The target is the N-terminal methionine N(alpha)-acetyltransferase NatE from Agaricomycetes: MSSNATKVPPRVSFASITPNNIGTVRKLNSVLFPIKYSEKFYQGLLLPEVEDFCKLVYYNDIPVGTICCRLENKDNQMHLYLMTMGVLAPYRSRSLGSQSLELVINAAEGRSKPKINKIYLHVQVSNDGAKSFYERHGFKEVGCTPVITVIRYPATAERATHTRG

The starting design is an 86-residue minibinder: NKEEREMKEFVQKLKDAIKELANEGAGLEKIAFKIEELFFEKFGGGPTFKQGKILNENLDKELKKYIKDEDAIEDFLIPLLSNQFQ

Predicted structure:
Amino acid sequence: MSSNATKVPPRVSFASITPNNIGTVRKLNSVLFPIKYSEKFYQGLLLPEVEDFCKLVYYNDIPVGTICCRLENKDNQMHLYLMTMGVLAPYRSRSLGSQSLELVINAAEGRSKPKINKIYLHVQVSNDGAKSFYERHGFKEVGCTPVITVIRYPATAERATHTRG
Amino acid sequence: NKEEREMKEFVQKLKDAIKELANEGAGLEKIAFKIEELFFEKFGGGPTFKQGKILNENLDKELKKYIKDEDAIEDFLIPLLSNQFQ
Repeated sequence: MSSNATKVPPRVSFASITPNNIGTVRKLNSVLFPIKYSEKFYQGLLLPEVEDFCKLVYYNDIPVGTICCRLENKDNQMHLYLMTMGVLAPYRSRSLGSQSLELVINAAEGRSKPKINKIYLHVQVSNDGAKSFYERHGFKEVGCTPVITVIRYPATAERATHTRG
Repeated sequence: NKEEREMKEFVQKLKDAIKELANEGAGLEKIAFKIEELFFEKFGGGPTFKQGKILNENLDKELKKYIKDEDAIEDFLIPLLSNQFQ
């Protein structure tokens, strides 16, 4: 009987972004996205208040992805804006995007001072894959333009009403 | 080749639209809406990575000719070019 071989599951881990590893974040972003991000973008990832929302993604100790967010204080409500999320092509379809997003959602729901009132991002209207991905994670489309907004309200936050487009 | 020529033509179309609207006094919001319309017409599944780099360089440079708020330009380009789910 040869059936006792057991595959070892991959180790997936998430590291906070620090001055020591931000060079890896810059390198990953340069491969993942066509934008040349400003220094202000990268300095924002180091702010203590966003540590829980800005992560390097590791797969078997290899840095393979990033998720980068910022906090916005609008009308005395705290919003979490997801600026970028990506995983290197060879490591896609392994649920790393979902795990990264769930990590951020859970951290936002756990934040109590101040509470995060919404998590949002923009998706191109032509990107049905991204729309489907975020919808599976509880985001809902709001607005109709060539670029749409998708929003998730954390379960512990009072839902904000947005009546202006 | 044909793809390179089509990209050059599209980039020029974007530059012309930006210049025309800026000369009419439009701010980034109106210009951004026009760029998004042109993107929707051009790309069904979004630009490729190589196309995106060309678009980022040209759009950033051209928008900076008319728009002082560079943070707003970056906030526009991020969802246009890089907030694609991967």

The site includes an exposed stretch of the target around Phe33, Pro34, Ile35 and Tyr37, and a largely hydrophobic region around Met85, Phe133 and Tyr134, with Arg92 nearby. The binder meets it with helices 2, 3 and 4 and a C-terminal tail. All structures and binding effects described here come from computation, not measurement. Each step makes substitutions in the working design, meaning the best binder so far, and they are carried forward only if predicted binding improves.

Step 1 combines Asp71→Asn in helix 4 with Gln84→Glu and Phe85→Leu in the tail. Asp71 forms a salt bridge with target Lys40, Gln84 makes only glancing contact, and Phe85 rests against target Met85 and Phe133. After these substitutions, the binder is predicted to hold the target more loosely. The pose shifts, the salt bridge disappears, Glu84 finds no steady partner, and Leu85 moves to target Leu32 and Phe33. Both the lost charge pair and the displaced tail may contribute.

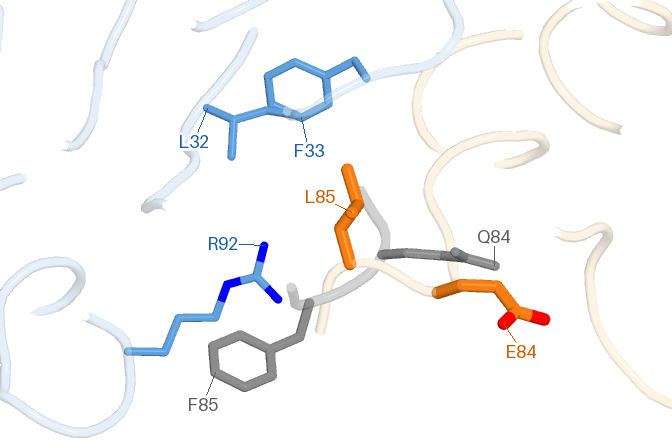
Phe85→Leu and Gln84→Glu, with the old binder overlaid on the new pose, old side chains in gray, new ones in orange, and target Leu32, Phe33 and Arg92 in blue. Each close-up shows one of several predicted models, with close polar atoms joined by dashes; the text goes by what most predictions agree on, which may be fewer bonds.

Step 2 makes Gln86→Val at the C-terminus, where the binder backbone hydrogen-bonds to target Arg92. This variant is expected to bind much like the working design. Val86 lies against target Gly86 and Val87 instead, apparently an even trade of a polar contact for a nonpolar one.

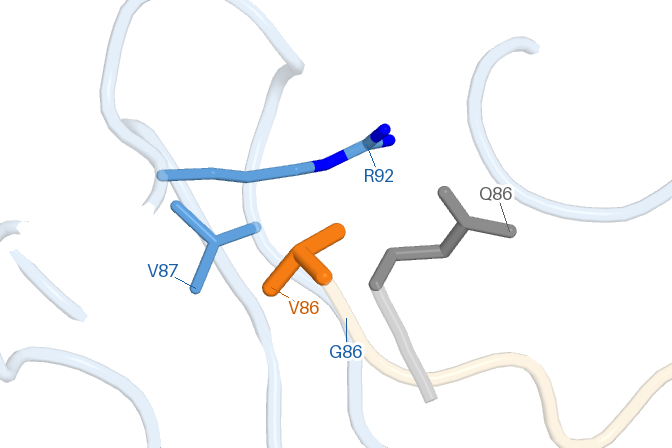
Gln86→Val with target Gly86, Val87 and Arg92.

Step 3 makes Phe85→Glu, replacing the ring that touches target Met85 and Phe133. In predicted binding, this is neither a gain nor a loss. Glu85 forms a salt bridge with target Arg92 and backbone hydrogen bonds with target Met85 and Val87, which plausibly offset the lost aromatic packing.

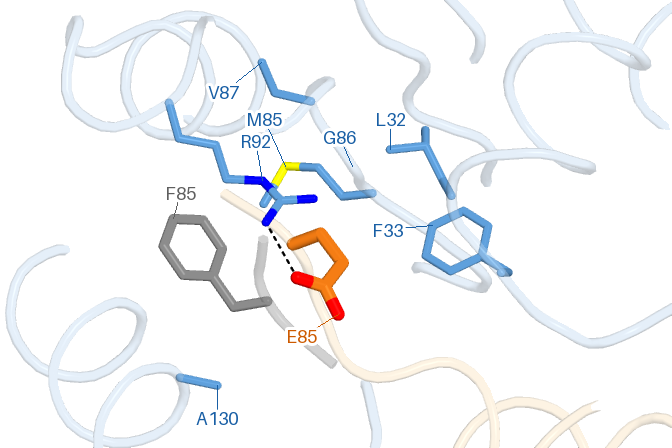
Phe85→Glu with target Met85, Val87 and Arg92.

Step 4 makes Asn83→Val at a tail residue that only grazes target Met85. The substitution probably makes no difference to modelled binding. Val83 nestles against target Phe33, Met83 and Thr84, but the binder loses contacts with target Pro146 and Val147 and a hydrogen bond to target Gln124, so the changes may cancel.

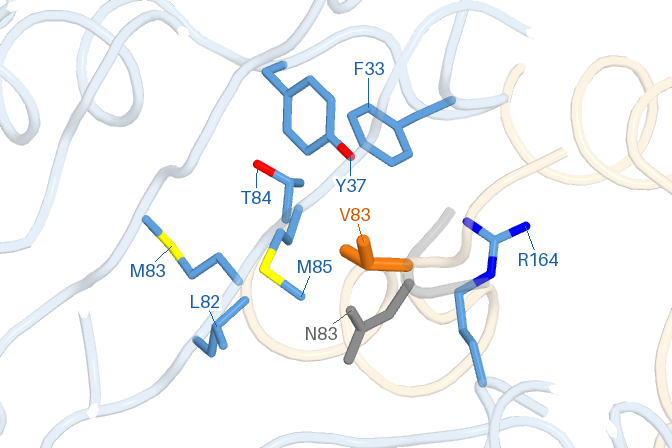
Asn83→Val with target Phe33, Met83 and Thr84.

Step 5 combines Glu36→Asp in helix 2, Phe49→Pro in helix 3 and Phe85→Asn. Glu36 touches target Pro146 and Val147, Phe49 covers target Val31, Phe33 and Pro34, and Phe85 meets target Met85 and Phe133. The computed effect is detrimental. Asp36 reaches only target Pro146, Pro49 scarcely meets target Pro34, and Asn85 exchanges packing for a backbone hydrogen bond with target Val87. Lost hydrophobic contact is a likely cause, and proline may also disturb the helix.

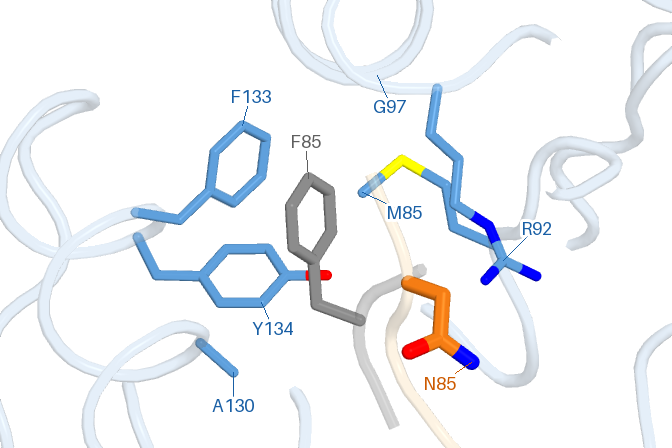
Phe85→Asn with target Met85, Arg92 and Phe133.

Step 6 pairs Gln84→Thr with Phe85→Glu. Gln84 brushes target Phe33, Met85 and Asn127, while Phe85 lies on target Met85 and Phe133. Predicted affinity goes up, and this becomes the working design. Thr84 contacts target Met85 and Tyr134 and hydrogen-bonds to the latter, while Glu85 repeats its interactions from step 3. Since Glu85 alone is neutral, the gain probably comes from Thr84 or from the two acting together.

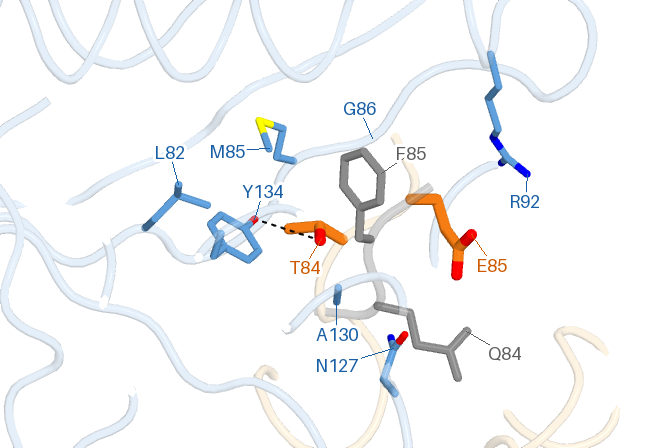
Gln84→Thr and Phe85→Glu with target Met85, Arg92 and Tyr134.

Step 7 combines Phe49→Leu and Lys53→Phe in helix 3 with Thr84→Gly. Phe49 spans target Val31 through Pro34, Lys53 touches target Pro34, and Thr84 bonds to target Tyr134. The binder is now predicted to hold the target far more loosely. Leu49 and Phe53 both meet target Phe33 and Pro34, but neither reaches target Val31 or Leu32. Gly84 has no steady contact, and Glu85 loses its bond to target Val87. Reduced coverage and a more flexible tail could each be costly.

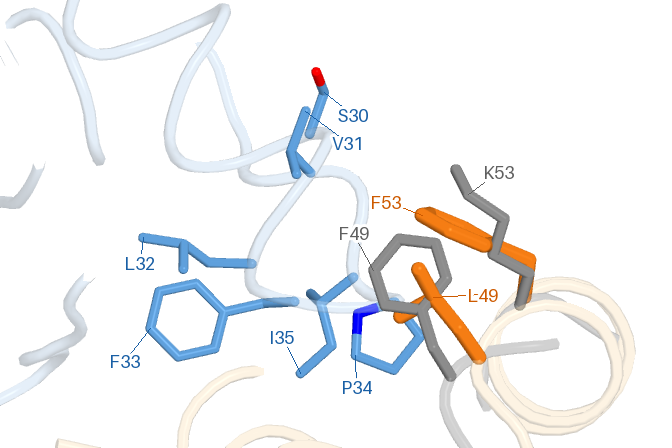
Phe49→Leu and Lys53→Phe with target Val31, Leu32, Phe33 and Pro34.

Step 8 pairs Glu37→Ile in helix 2 with Glu85→Trp. Glu37 has no stable target contact, whereas Glu85 pairs with target Arg92. The variant is expected to bind more weakly. Ile37 stays off the interface, and Trp85 spreads over target Met85, Gly86, Val87, Gly97 and Phe133. That packing may not repay the loss of the salt bridge, the backbone bonds and the contact between binder Gln86 and target Phe133.

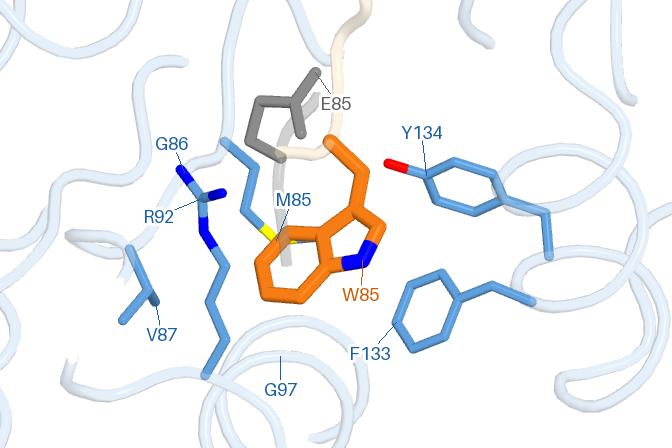
Glu85→Trp with target Met85, Arg92, Gly97 and Phe133.

Step 9 pairs Pro79→Trp in helix 4 with Thr84→Phe. Pro79 touches target His122, and Thr84 touches target Met85 and Tyr134. For modelled binding, this is a setback. Trp79 adds target Val147, but Phe84 turns to target Gln124, and hydrogen bonds to target Tyr134, Tyr37 and Val87 disappear. Although others form elsewhere, the bulky rings may unseat the tail.

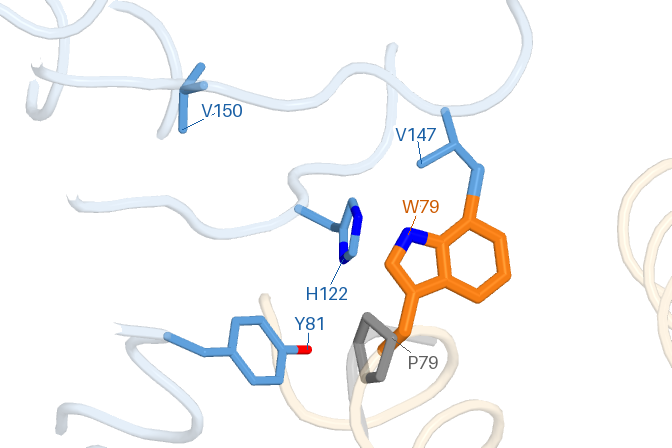
Pro79→Trp with target His122 and Val147.

Step 10 combines Gly52→Leu in helix 3 with Asp75→Ala and Leu77→Tyr in helix 4. Gly52 and Leu77 skim target Pro34 and Ile35, respectively, and Asp75 forms a salt bridge with target Arg70. Together the substitutions are predicted to impair binding severely. The binder cannot be placed reliably, so contacts offer no explanation, though crowding and the lost charge are possibilities.

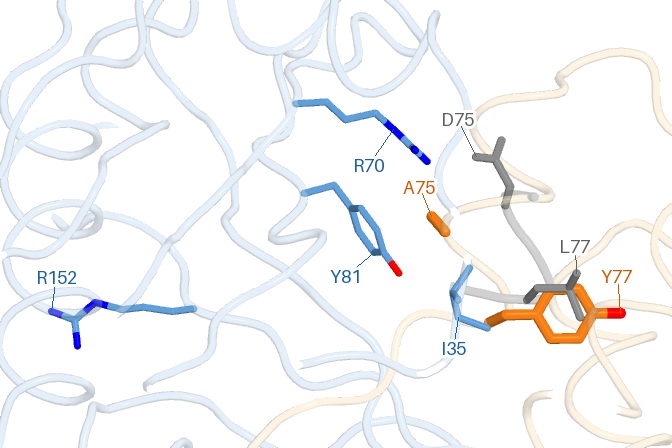
Asp75→Ala and Leu77→Tyr with target Ile35 and Arg70.

Step 11 makes Gln86→Val again, in a tail where Gln86 now lies against target Phe133. The computed effect is beneficial, and the substitution is kept. Val86 fits against target Met85, Gly97 and Phe133, and binder Asn83 gains a backbone hydrogen bond with target Met85. The contrast with step 2 suggests that Thr84 and Glu85 position the valine where its nonpolar side chain is useful.

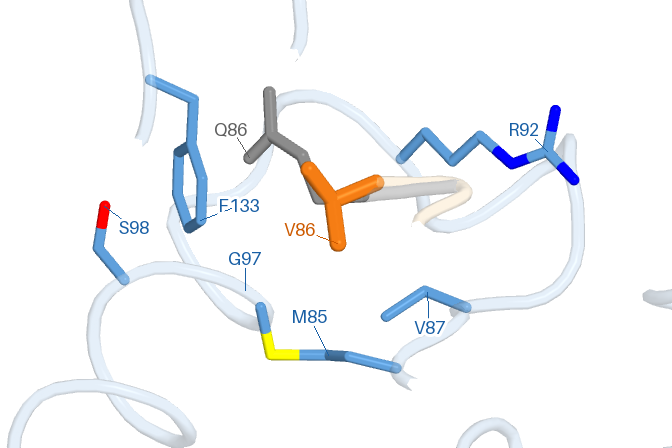
Gln86→Val with target Met85, Gly97 and Phe133.

Step 12 combines Ile78→Val in helix 4 with Asn83→Thr and Val86→Trp. Ile78 touches target Ile35, Tyr37 and Phe41, Asn83 bonds to the backbone of target Met85 and His122, and Val86 sits by target Phe133. Predicted affinity drops sharply. Trp86 makes broader contact, reaching target Ser93 and Leu96, but Val78 no longer meets target Phe41 and Thr83 loses the hydrogen bonds. These losses may outweigh anything the larger ring adds.

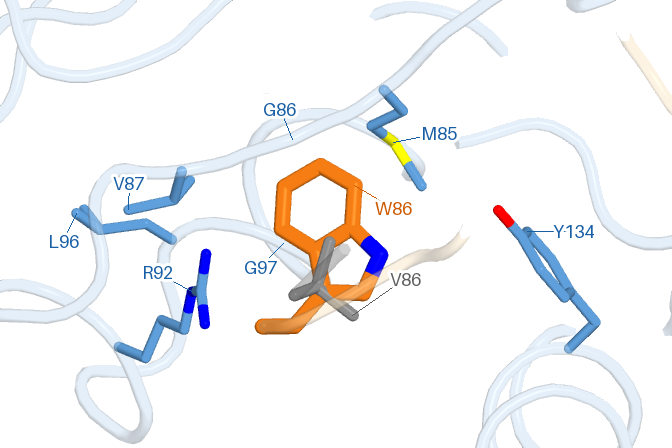
Val86→Trp with target Met85, Val87, Leu96 and Gly97.

Step 13 makes Thr84→Gln, restoring the starting residue where threonine touches target Ala130 and Tyr134. After this substitution, the modelled hold on the target is looser. Gln84 still hydrogen-bonds to target Tyr134, but leaves target Ala130, and binder Asn83 loses its bonds to the target backbone. Threonine's compact, branched shape therefore seems to matter alongside its polarity.

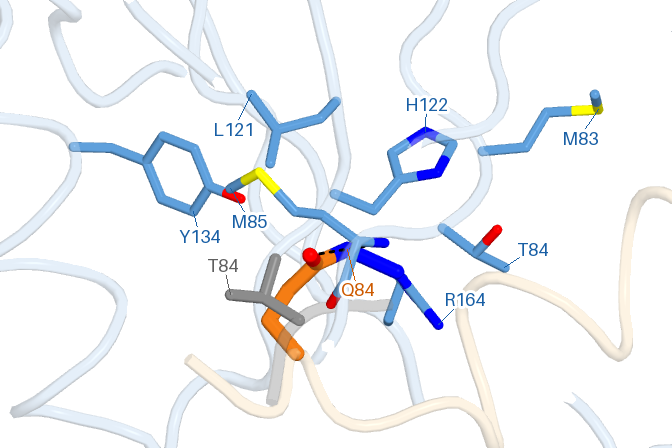
Thr84→Gln with target Met85, His122 and Tyr134.

Step 14 pairs Glu36→Phe with Asn56→Trp in helix 3. The old residues touch target Pro146 and Ile35, respectively. This variant is expected to bind far more weakly. Phe36 adds target Gln124 and Val125, and Trp56 adds target Lys36, while binder Ile78 loses target Phe41. The rings may disturb how the helices sit, but the contacts do not explain so large a drop.

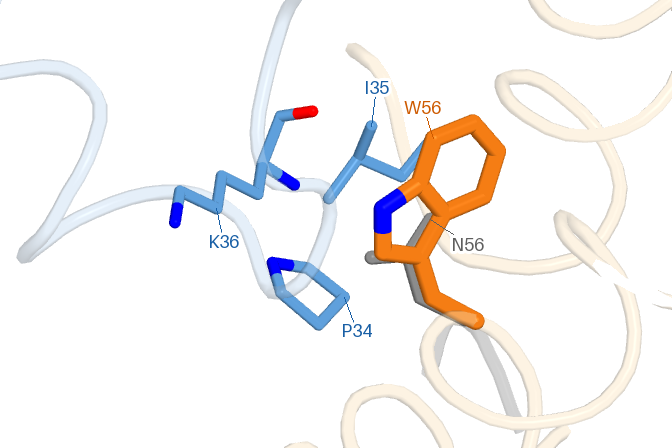
Asn56→Trp with target Pro34, Ile35 and Lys36.

Step 15 combines Phe40→Leu in helix 2 with Asn56→Ser and Pro79→Arg. Phe40 grazes target Val125, Asn56 touches target Ile35, and Pro79 touches target His122. In predicted binding, this is an improvement, and all three substitutions are kept. Leu40 meets target Pro146, Ser56 retains target Ile35, and Arg79 adds target Val147. Binder Leu77 and Leu81 also gain contact with target Ile35 and Pro34, respectively. The helices may settle closer, though no single substitution can be credited.

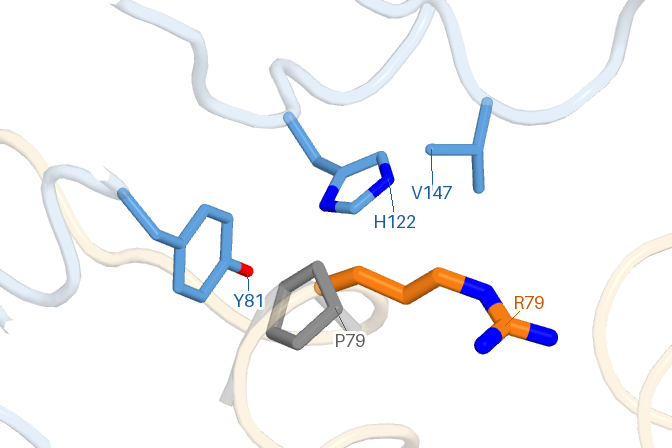
Pro79→Arg with target Tyr81, His122 and Val147.

Step 16 combines Gly46→Tyr in a loop with Asp75→Trp and Glu85→Met. Gly46 brushes target Ser126, while Asp75 and Glu85 pair with target Arg70 and Arg92, respectively. The set probably impairs modelled binding. Tyr46 reaches target Gln124 and Asn127, Trp75 lies against target Arg70 and Tyr81, and binder Met85 keeps the backbone bonds. Losing the salt bridges is a plausible cause.

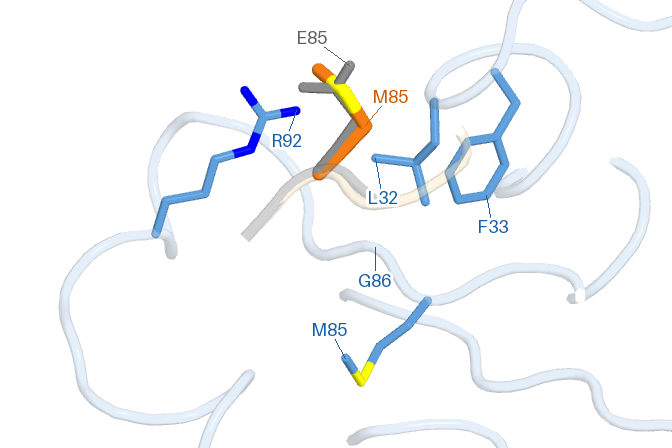
Glu85→Met with target Phe33, Met85 and Arg92.

Step 17 pairs Glu74→Ser in helix 4 with Glu85→Phe. Glu74 hydrogen-bonds to the side chain and backbone of target Ser38, and Glu85 pairs with target Arg92. The computed effect is strongly detrimental. Ser74 appears too short to reach the target, and Phe85 keeps the backbone bonds without the salt bridge. Contacts elsewhere with target Pro34 and Ile35 also lapse, suggesting a wider loosening.

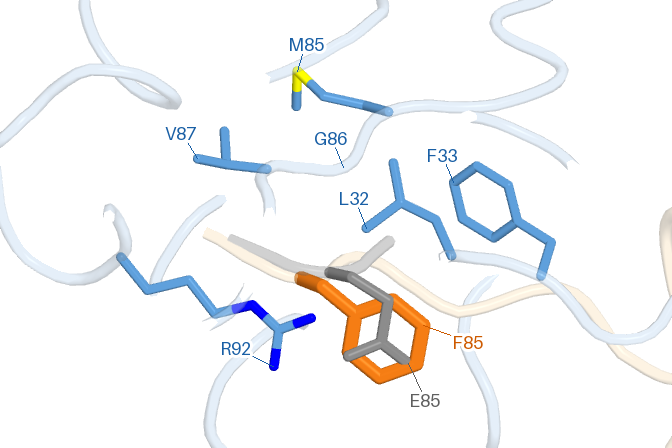
Glu85→Phe with target Phe33, Val87 and Arg92.

The best design overall comes from step 15: NKEEREMKEFVQKLKDAIKELANEGAGLEKIAFKIEELFLEKFGGGPTFKQGKILSENLDKELKKYIKDEDAIEDFLIRLLSNTEV

It carries Phe40→Leu, Asn56→Ser, Pro79→Arg, Gln84→Thr, Phe85→Glu and Gln86→Val. Its interface is modelled with confidence, and its predicted binding is far better than that of the starting design.

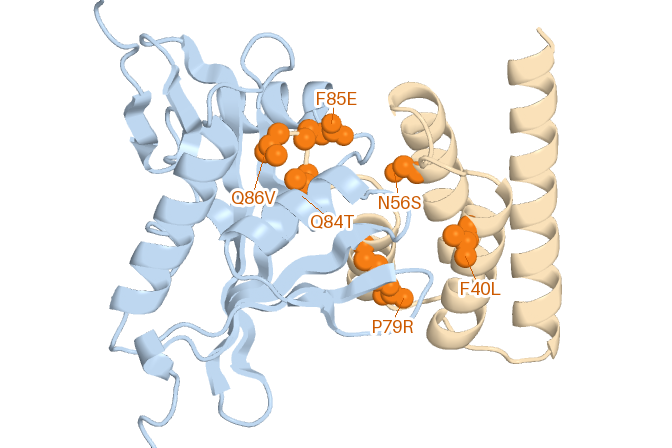
The final complex, with the target in pale blue, the binder in pale orange and side chains that differ from the start as orange spheres.

The predictions favor a tail that combines hydrogen bonding with compact packing: Asn83 against the target backbone, a small polar Thr84 at target Tyr134, an acidic Glu85 at target Arg92, and a nonpolar Val86 by target Met85 and Phe133. On the helices, they favor hydrophobic Phe49 over target Val31 through Pro34 and Ile78 against target Tyr37 and Phe41, with acidic Asp71, Glu74 and Asp75 facing target Lys40, Ser38 and Arg70. Binder Leu40, Ser56 and Arg79 are favored as a group. The predictions disfavor variants that remove the acidic contacts, shrink binder positions 49 or 78, replace Thr84, or add bulky aromatic rings, even where the rings touch more of the target. Most of these preferences rest on combined substitutions, and the most direct support is for binder Thr84 and Val86.